Designing a nanobody against Vibrio iron-regulated protein A

A tyrosine, offering both an aromatic face and a hydrogen-bonding hydroxyl, stands out among the leucines, phenylalanines and charged residues of a mostly helical site on Vibrio iron-regulated protein A. The binder designed against it was a 113-residue nanobody. All structures and binding effects described here came from computation, and none was measured.

Target, possibly a single domain of the protein: MSNLKENLVAMQALYLADGSGLDFILRDKGQEALADDIAQQFEDTLETWPQESSLFDMLQTKAGYRTALAQFNKLEQLKYLIGEEAAIKLGVVIGFNATDGD

Starting nanobody: DVQLVESGGGLVQPGGSLRLSCAASESILNIILTAWYRQGPGEQRELVAVIFSFGLILYADSVKGRFTISRDNAKNMVYLLMSNLRPEDTAVYYCNRGLDEPWGQGTQVTVSS

Predicted complex (target, then binder):
């Protein structure tokens, strides 16, 4: 879980890029609501990031399983906002894979 | 509600192979993960293998190199290919998409001479 979290933090930093990343590009194109949704989704997903270091161990218990599913649903929403909605508004294909290091 | 039905268990000799099947009532692309668990006599249920819709696969250390989890999206099936079976693999095997969901009847695997 920790390597995946570090990747997500890096993606958030690239999204913002001190006002020169995808966040700025979306706002410049009049897509402020989408830019806010993406920023919020990054923050929400990181705020709920599990403390356990092992995904396999999380899946051993009912509580850990619910936490893992909730977290992957949040990642999937982030993938949707960037890979589908932002891509359409910008007319490009955006490759975004938060799980690439697993 | 997605329903998962296990099949393919049986009696095999040590060193033998079996393929377990997990049939889903809807597209497995809508299921973030499918997992195989097992419960041996007098033991707690333990996780054996997991396959995620995005391709990540996890195995228990006790089965790495011997078991292979896979999926067939067109048939809505998840498989567990078990090779080089040992007596300690004897258990009822269950597939499940989450510990919140009701467990099925499972499929019995017995490894004995």
């Amino acid at each position: 879980m920790s390597n995946l979290k570090e990747n997500l933090v890096a993606m958030q930093a690239l999204y913002l890029a001190d006002g020169s990343g995808l966040d700025f590009i979306l706002r410049d194109k009049g897509q402020e609501a989408l830019a806010d949704d993406i920023a919020q989704q990054f923050e929400d997903t990181l705020e709920t990031w599990p403390q356990e270091s092992s995904l396999f161990d999380m899946l051993q218990t009912k509580a850990g399983y619910r936490t893992a599913l909730a977290q992957f649903n949040k990642l999937e929403q982030l993938k949707y906002l960037i890979g589908e909605e932002a891509a359409i508004k910008l007319g490009v294909v955006i490759g975004f894979n938060a799980t690439d290091g697993d | 509600d997605v329903q998962l039905v296990e099949s393919g268990g049986g009696l095999v000799q040590p060193g033998g192979s079996l393929r377990l099947s997990c049939a889903a009532s809807e597209s497995i692309l809508n299921i973030i993960l499918t997992a195989w668990y097992r419960q041996g006599p007098g033991e707690q249920r333990e996780l054996v293998a997991v396959i995620f819709s995005f391709g990540l696969i996890l195995y228990a250390d006790s089965v790495k190199g011997r078991f292979t989890i896979s999926r067939d999206n067109a048939k809505n099936m998840v498989y567990l290919l078990m090779s080089n079976l040992r007596p300690e693999d004897t258990a009822v095997y269950y597939c499940n998409r989450g510990l919140d969901e009701p467990w099925g009847q499972g499929t019995q695997v017995t490894v004995s001479s």

Numbering runs sequentially along each chain, not by an antibody convention. A script chose the replacements, all of them in the binder, and each trial was compared with the baseline, the best design up to that point. The starting nanobody served as the initial baseline, although it could not be placed on the target with confidence.

Trial 1. L33→N in CDR1, L56→S in CDR2 and D100→E in CDR3 together weakened predicted binding. Two hydrophobic leucines became small polar residues, and an acid grew by one methylene. Neither design had a dependable pose, so there were no contacts to explain the loss, and it could not be assigned to any one replacement.

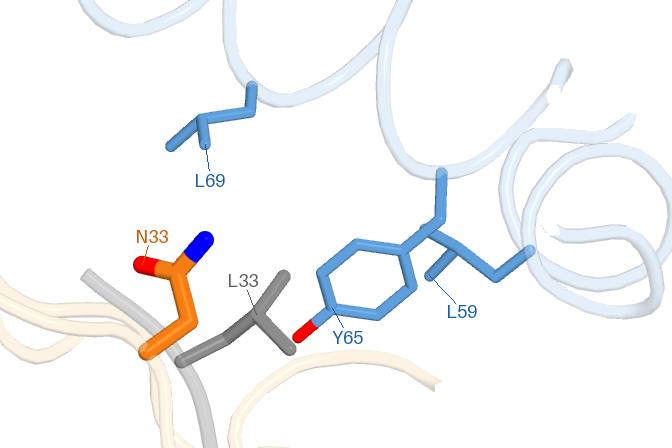
Binder L33→N with target L59, Y65 and L69; in the close-ups the old side chain is gray, the new one orange and the target's residues blue. These views use one predicted model apiece and draw its polar contacts as dashes; some don't hold up in repeat predictions, and the text doesn't count them.

Trial 2. With G98→P in CDR3, computed binding stayed about level. Proline restricts the backbone where glycine leaves it free, but stiffening the loop here did not settle the nanobody onto the target. The baseline kept its glycine.

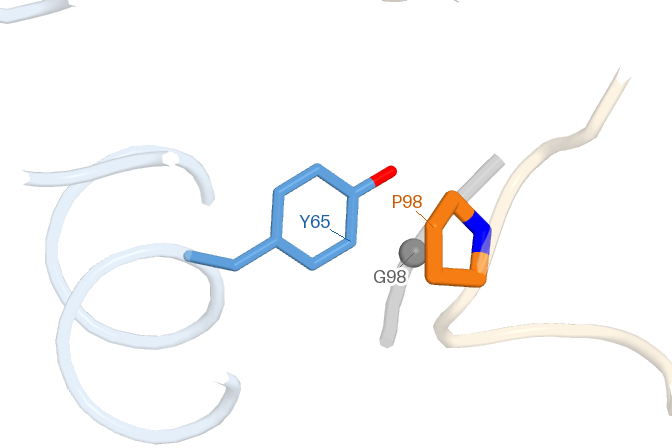
Binder G98→P, shown with target Y65.

Trial 3. L56→Y left predicted binding essentially unchanged. This CDR2 position took a larger, aromatic side chain with no evident cost or benefit. The binding mode remained uncertain, and the tyrosine was not retained.

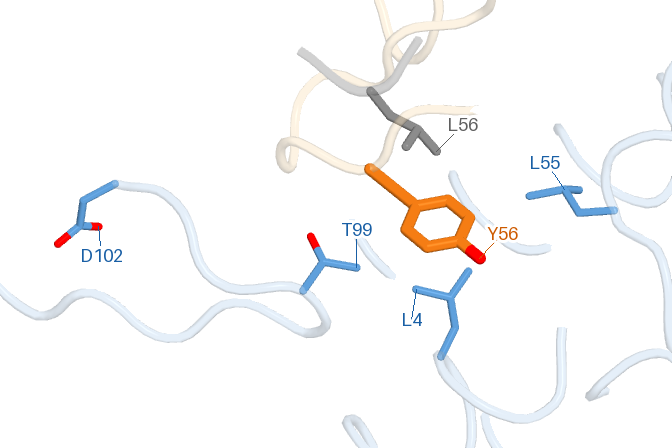
Binder L56→Y with target L4, L55, T99 and D102.

Trial 4. Computed binding went down with V50→I in CDR2. Isoleucine keeps valine's branching next to the backbone and adds just one carbon. The position may have had little room to spare, though no trustworthy pose was available to show a clash.

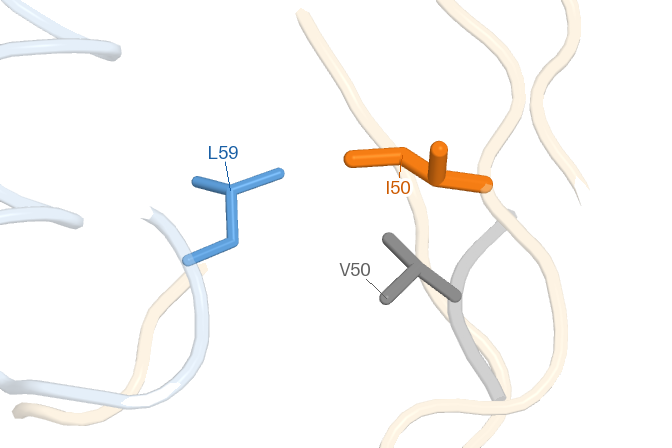
Binder V50→I beside target L59.

Trial 5. N96→G, at the base of CDR3, made little difference to predicted binding. It removed an amide able to donate and accept hydrogen bonds. With the nanobody still lacking a defined position, this said little about what the amide might do in an established interface.

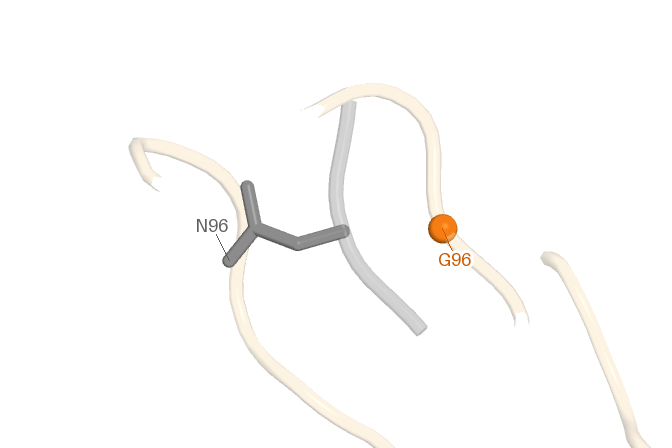
Binder N96→G, with no target residue near enough to be drawn.

Trial 6. L33→D was expected to leave affinity about where it was. Exchanging a leucine for a carboxylate would usually be costly in a buried contact, but neither design had a reliable interface. The result also cautioned against blaming the loss in trial 1 simply on polarity at binder position 33.

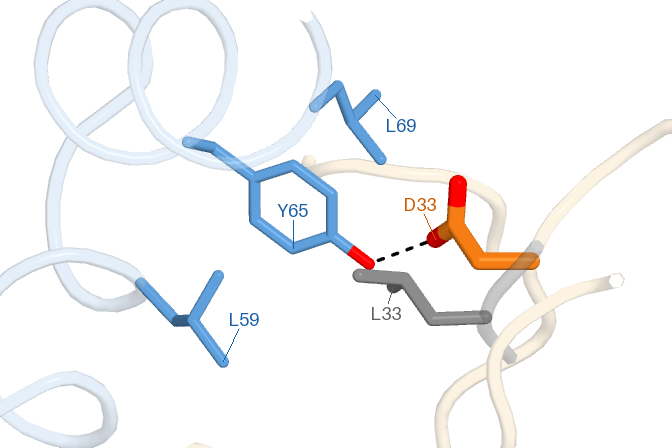
Binder L33→D with target L59, Y65 and L69.

Trial 7. Predicted binding held roughly steady after I32→T in CDR1. Threonine preserves the branched shape of isoleucine while being smaller and more polar. The placement stayed unresolved, and the baseline kept I32.

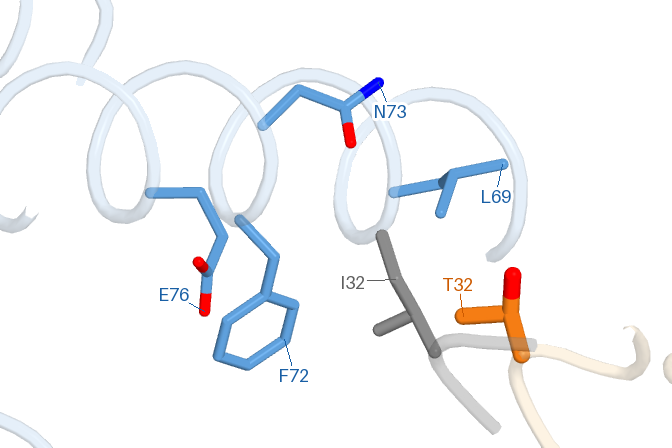
Binder I32→T with target L69, F72, N73 and E76.

Trial 8. F52→Y in CDR2 was expected to reduce affinity. The only addition was a hydroxyl at the tip of the ring, which can be unfavorable if buried without a hydrogen-bond partner. That was a possible explanation, but the poses were too uncertain to confirm it.

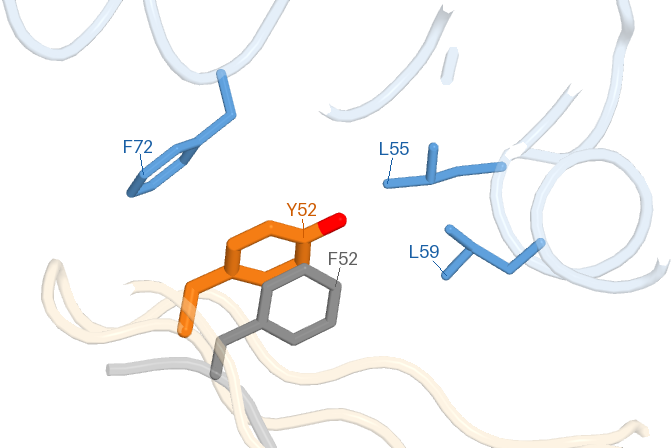
Binder F52→Y with target L55, L59 and F72.

Trial 9. When L33→P, F52→Y and R97→Y were combined, computed binding went down. The set altered all three CDRs, constraining the CDR1 backbone and removing a positive charge from CDR3. F52→Y had already been unfavorable alone, but the effects of its companions could not be separated out, and no credible pose emerged.

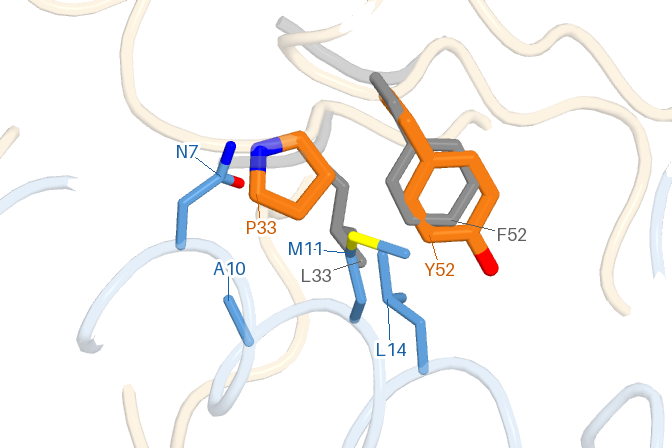
Binder F52→Y and L33→P with target N7, A10, M11 and L14, the old binder superimposed on the new pose.

Trial 10. V50→L gave weaker predicted binding. Leucine and isoleucine branch differently, yet both had now fared worse than valine, suggesting that the extra bulk was the difficulty. Again there were no dependable contacts against which to check that inference.

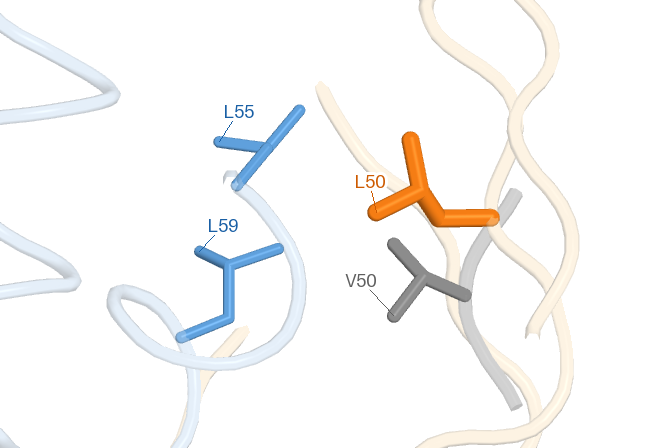
Binder V50→L with target L55 and L59.

Trial 11. Computed binding hardly moved with N96→S. A short hydroxyl side chain did about as well as the original amide, as glycine had. None of the three gave a well-defined complex, and N96 stayed in the baseline.

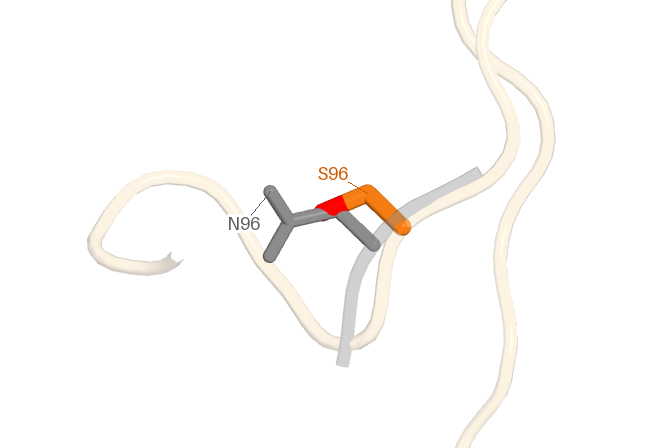
Binder N96→S, with no target residue within drawing range.

Trial 12. G98→N had no appreciable effect on expected affinity. Like proline before it, asparagine changed the conformational preferences of this CDR3 position without resolving where the nanobody sat, and it was set aside.

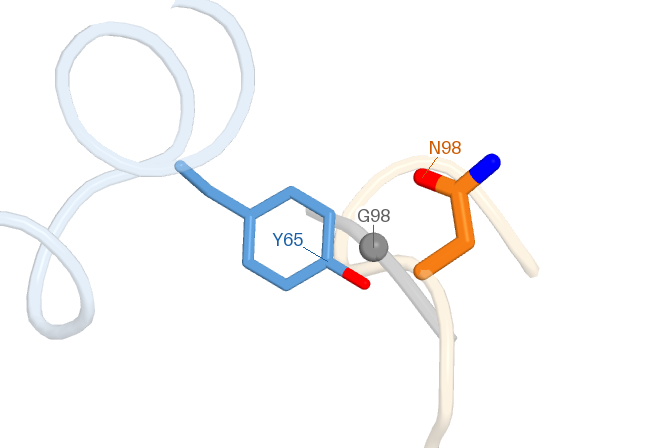
Binder G98→N, shown with target Y65.

Trial 13. The combination of F52→D, F54→W and G98→L made predicted binding weaker. In CDR2, one aromatic ring gave way to a charge and another was enlarged, while CDR3 gained a hydrophobic side chain. No reliable contacts distinguished these effects, and the starting sequence remained the baseline.

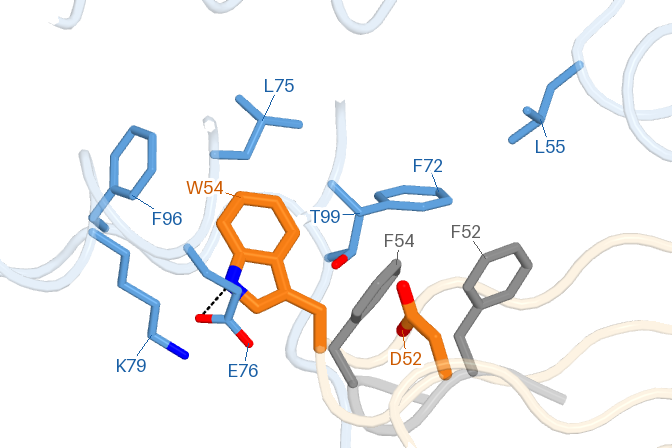
Binder F54→W and F52→D with target L55, F72, L75, E76, K79, F96 and T99.

Trial 14. With I57→K in CDR2, computed binding went up. The nanobody now had an interpretable pose, in which the new lysine only grazed target D102, at the acidic end of the target chain. A positive charge may have suited that neighborhood better than isoleucine did, but so slight a contact did not by itself explain the gain. K57 entered the baseline.

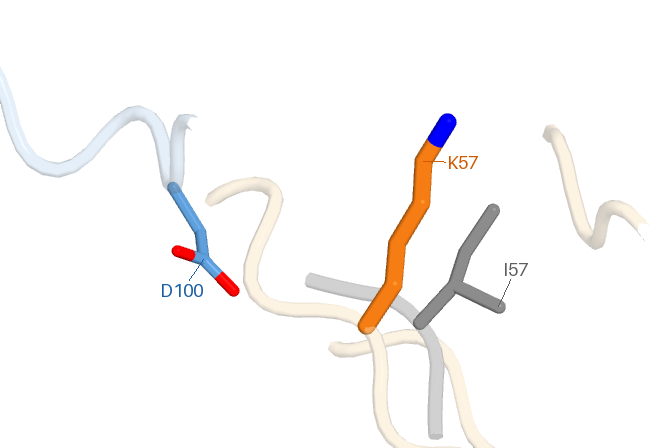
Binder I57→K, shown with the target's D100.

Trial 15. F54→M in CDR2 made predicted binding much stronger. The phenylalanine had rested against target F72. Methionine instead lay against target L75, E76, K79 and N97, and its backbone formed hydrogen bonds to target N97 and T99. The effect spread to other binder residues: L33 now packed against target L69, S53 hydrogen-bonded to target E76, and L56 met target T99. A slender, flexible side chain probably fitted between the helix and the neighboring loop better than a rigid ring, letting the surrounding residues seat more closely. M54 was carried forward with K57.

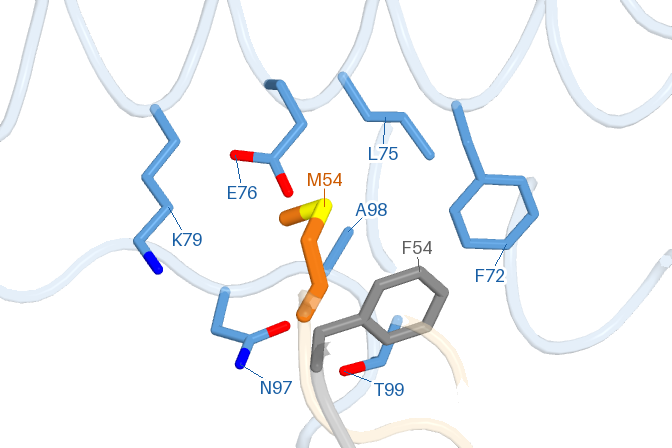
Binder F54→M with target F72, L75, E76, K79, N97, A98 and T99.

Trial 16. Computed binding went down sharply with F52→P. In the baseline, this phenylalanine nestled against target L55, L59 and F72, a hydrophobic cluster well matched to an aromatic ring. With proline, the pose was no longer reliable. Losing the ring and constraining the CDR2 backbone could both have contributed. Taken with the earlier tyrosine result, this suggested a preference for a large, wholly nonpolar side chain, and F52 stayed.

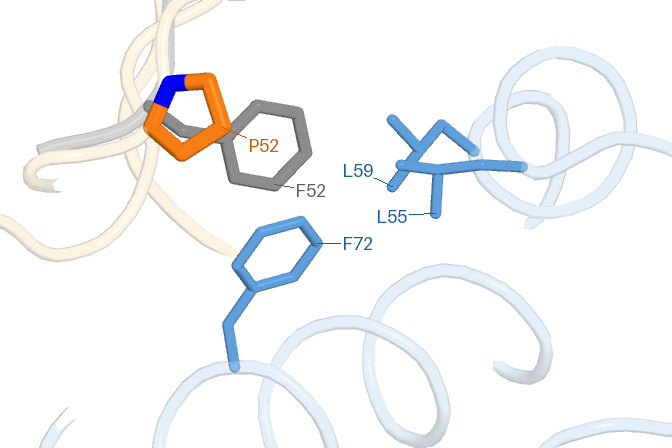
Binder F52→P with target L55, L59 and F72.

Trial 17. L99→I in CDR3 left expected affinity much the same. Leucine had packed against target T61 and K62. Isoleucine kept both contacts and reached target Y65, while binder D100 picked up a contact with target K62. Either isomer apparently supplied enough nonpolar surface, since the additional contacts brought no clear benefit. The baseline retained leucine.

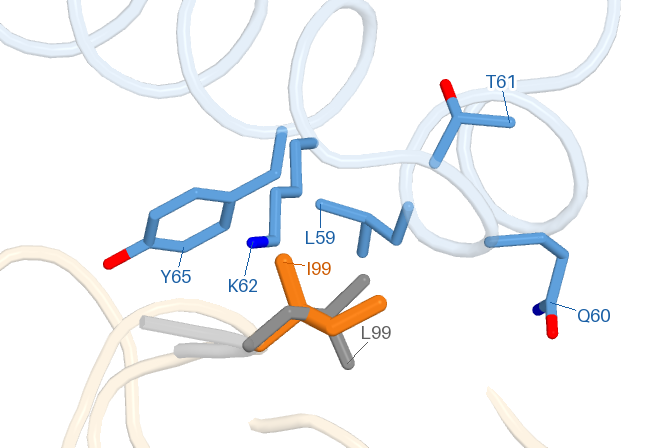
Binder L99→I with target L59, Q60, T61, K62 and Y65.

Trial 18. Predicted binding was about unchanged by S53→R in CDR2. The serine's hydrogen bond to target E76 became a salt bridge, and binder M54 gained a contact with target F96. However, M54 lost its packing against target K79 and its backbone hydrogen bond to target N97, and binder D100 lost a salt bridge with target R66. The gains and losses may have cancelled, and the baseline kept its serine.

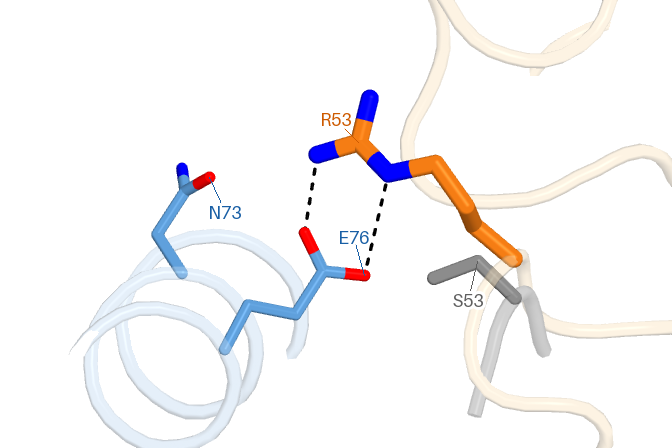
Binder S53→R with target N73 and E76.

Trial 19. S53→R and Y59→R in CDR2, together with L99→P in CDR3, were expected to enhance affinity. R53 again replaced the hydrogen bond to target E76 with a salt bridge, while R59, like the tyrosine before it, only brushed target F56. Where leucine had met target T61 and K62, P99 lay along target K62, Y65 and R66. The framework also joined in: binder Y37 hydrogen-bonded to the backbone of target L59 and packed against target Y65, and binder L47 reached target L59. M54 gave up its backbone hydrogen bond to target N97. Proline may have shaped CDR3 so that the framework could approach, but neither it nor R59 was tested alone, so the credit belonged to the set. All three were retained.

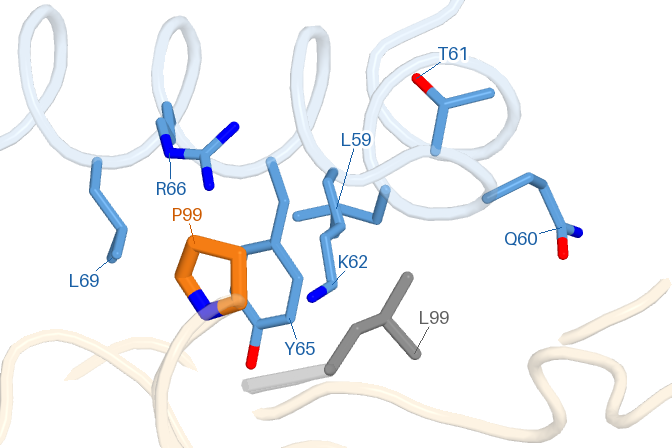
Binder L99→P with target L59, Q60, T61, K62, Y65, R66 and L69.

The design from trial 19 was the best overall, differing from the start by S53→R, F54→M, I57→K, Y59→R and L99→P. Its predicted binding was far stronger than that of the starting nanobody, although the modelled interface was only moderately confident.

Final nanobody: DVQLVESGGGLVQPGGSLRLSCAASESILNIILTAWYRQGPGEQRELVAVIFRMGLKLRADSVKGRFTISRDNAKNMVYLLMSNLRPEDTAVYYCNRGPDEPWGQGTQVTVSS

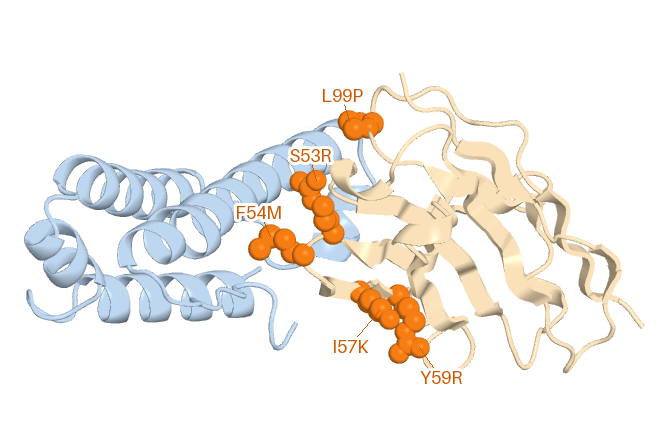
The whole final complex, with the target pale blue, the binder pale orange and the side chains that differ from the start as orange spheres.

The predictions favored a binder that covered the target's hydrophobic helical surface with well-fitted nonpolar side chains. Binder F52 lay against target L55 and F72, with binder L47, V50, L58 and A60 covering the patch formed by target L55, F56 and L59. Binder L56 bridged target F72 and T99, and CDR1 added I32 and L33 against target L69. At binder position 54, flexible methionine was clearly preferred to phenylalanine, packing against target L75, E76, K79 and T99 while its backbone hydrogen-bonded to that threonine.

Target Y65 drew on both kinds of chemistry in the model. Binder L33, Y37 and P99 packed against it, while N96 and the backbone of G98 supplied hydrogen bonds. Replacements at binder positions 32, 33, 56, 96 and 98 had been neutral only while the pose was undefined, so those results did not establish tolerance in the final interface. Complementary charges paired binder R53 with target E76 and binder D100 with target R66, though R53 alone gave no predicted gain. Lysine was favored over isoleucine at binder position 57, for reasons the contacts left unclear.

The predictions argued against enlarging binder V50, against adding a hydroxyl to binder F52 and, most strongly, against replacing that ring with proline. Overall, they favored phenylalanine at binder position 52 and methionine at 54 within a broad hydrophobic contact, supported by hydrogen bonds to target Y65 and T99 and by charges matched to the target's own.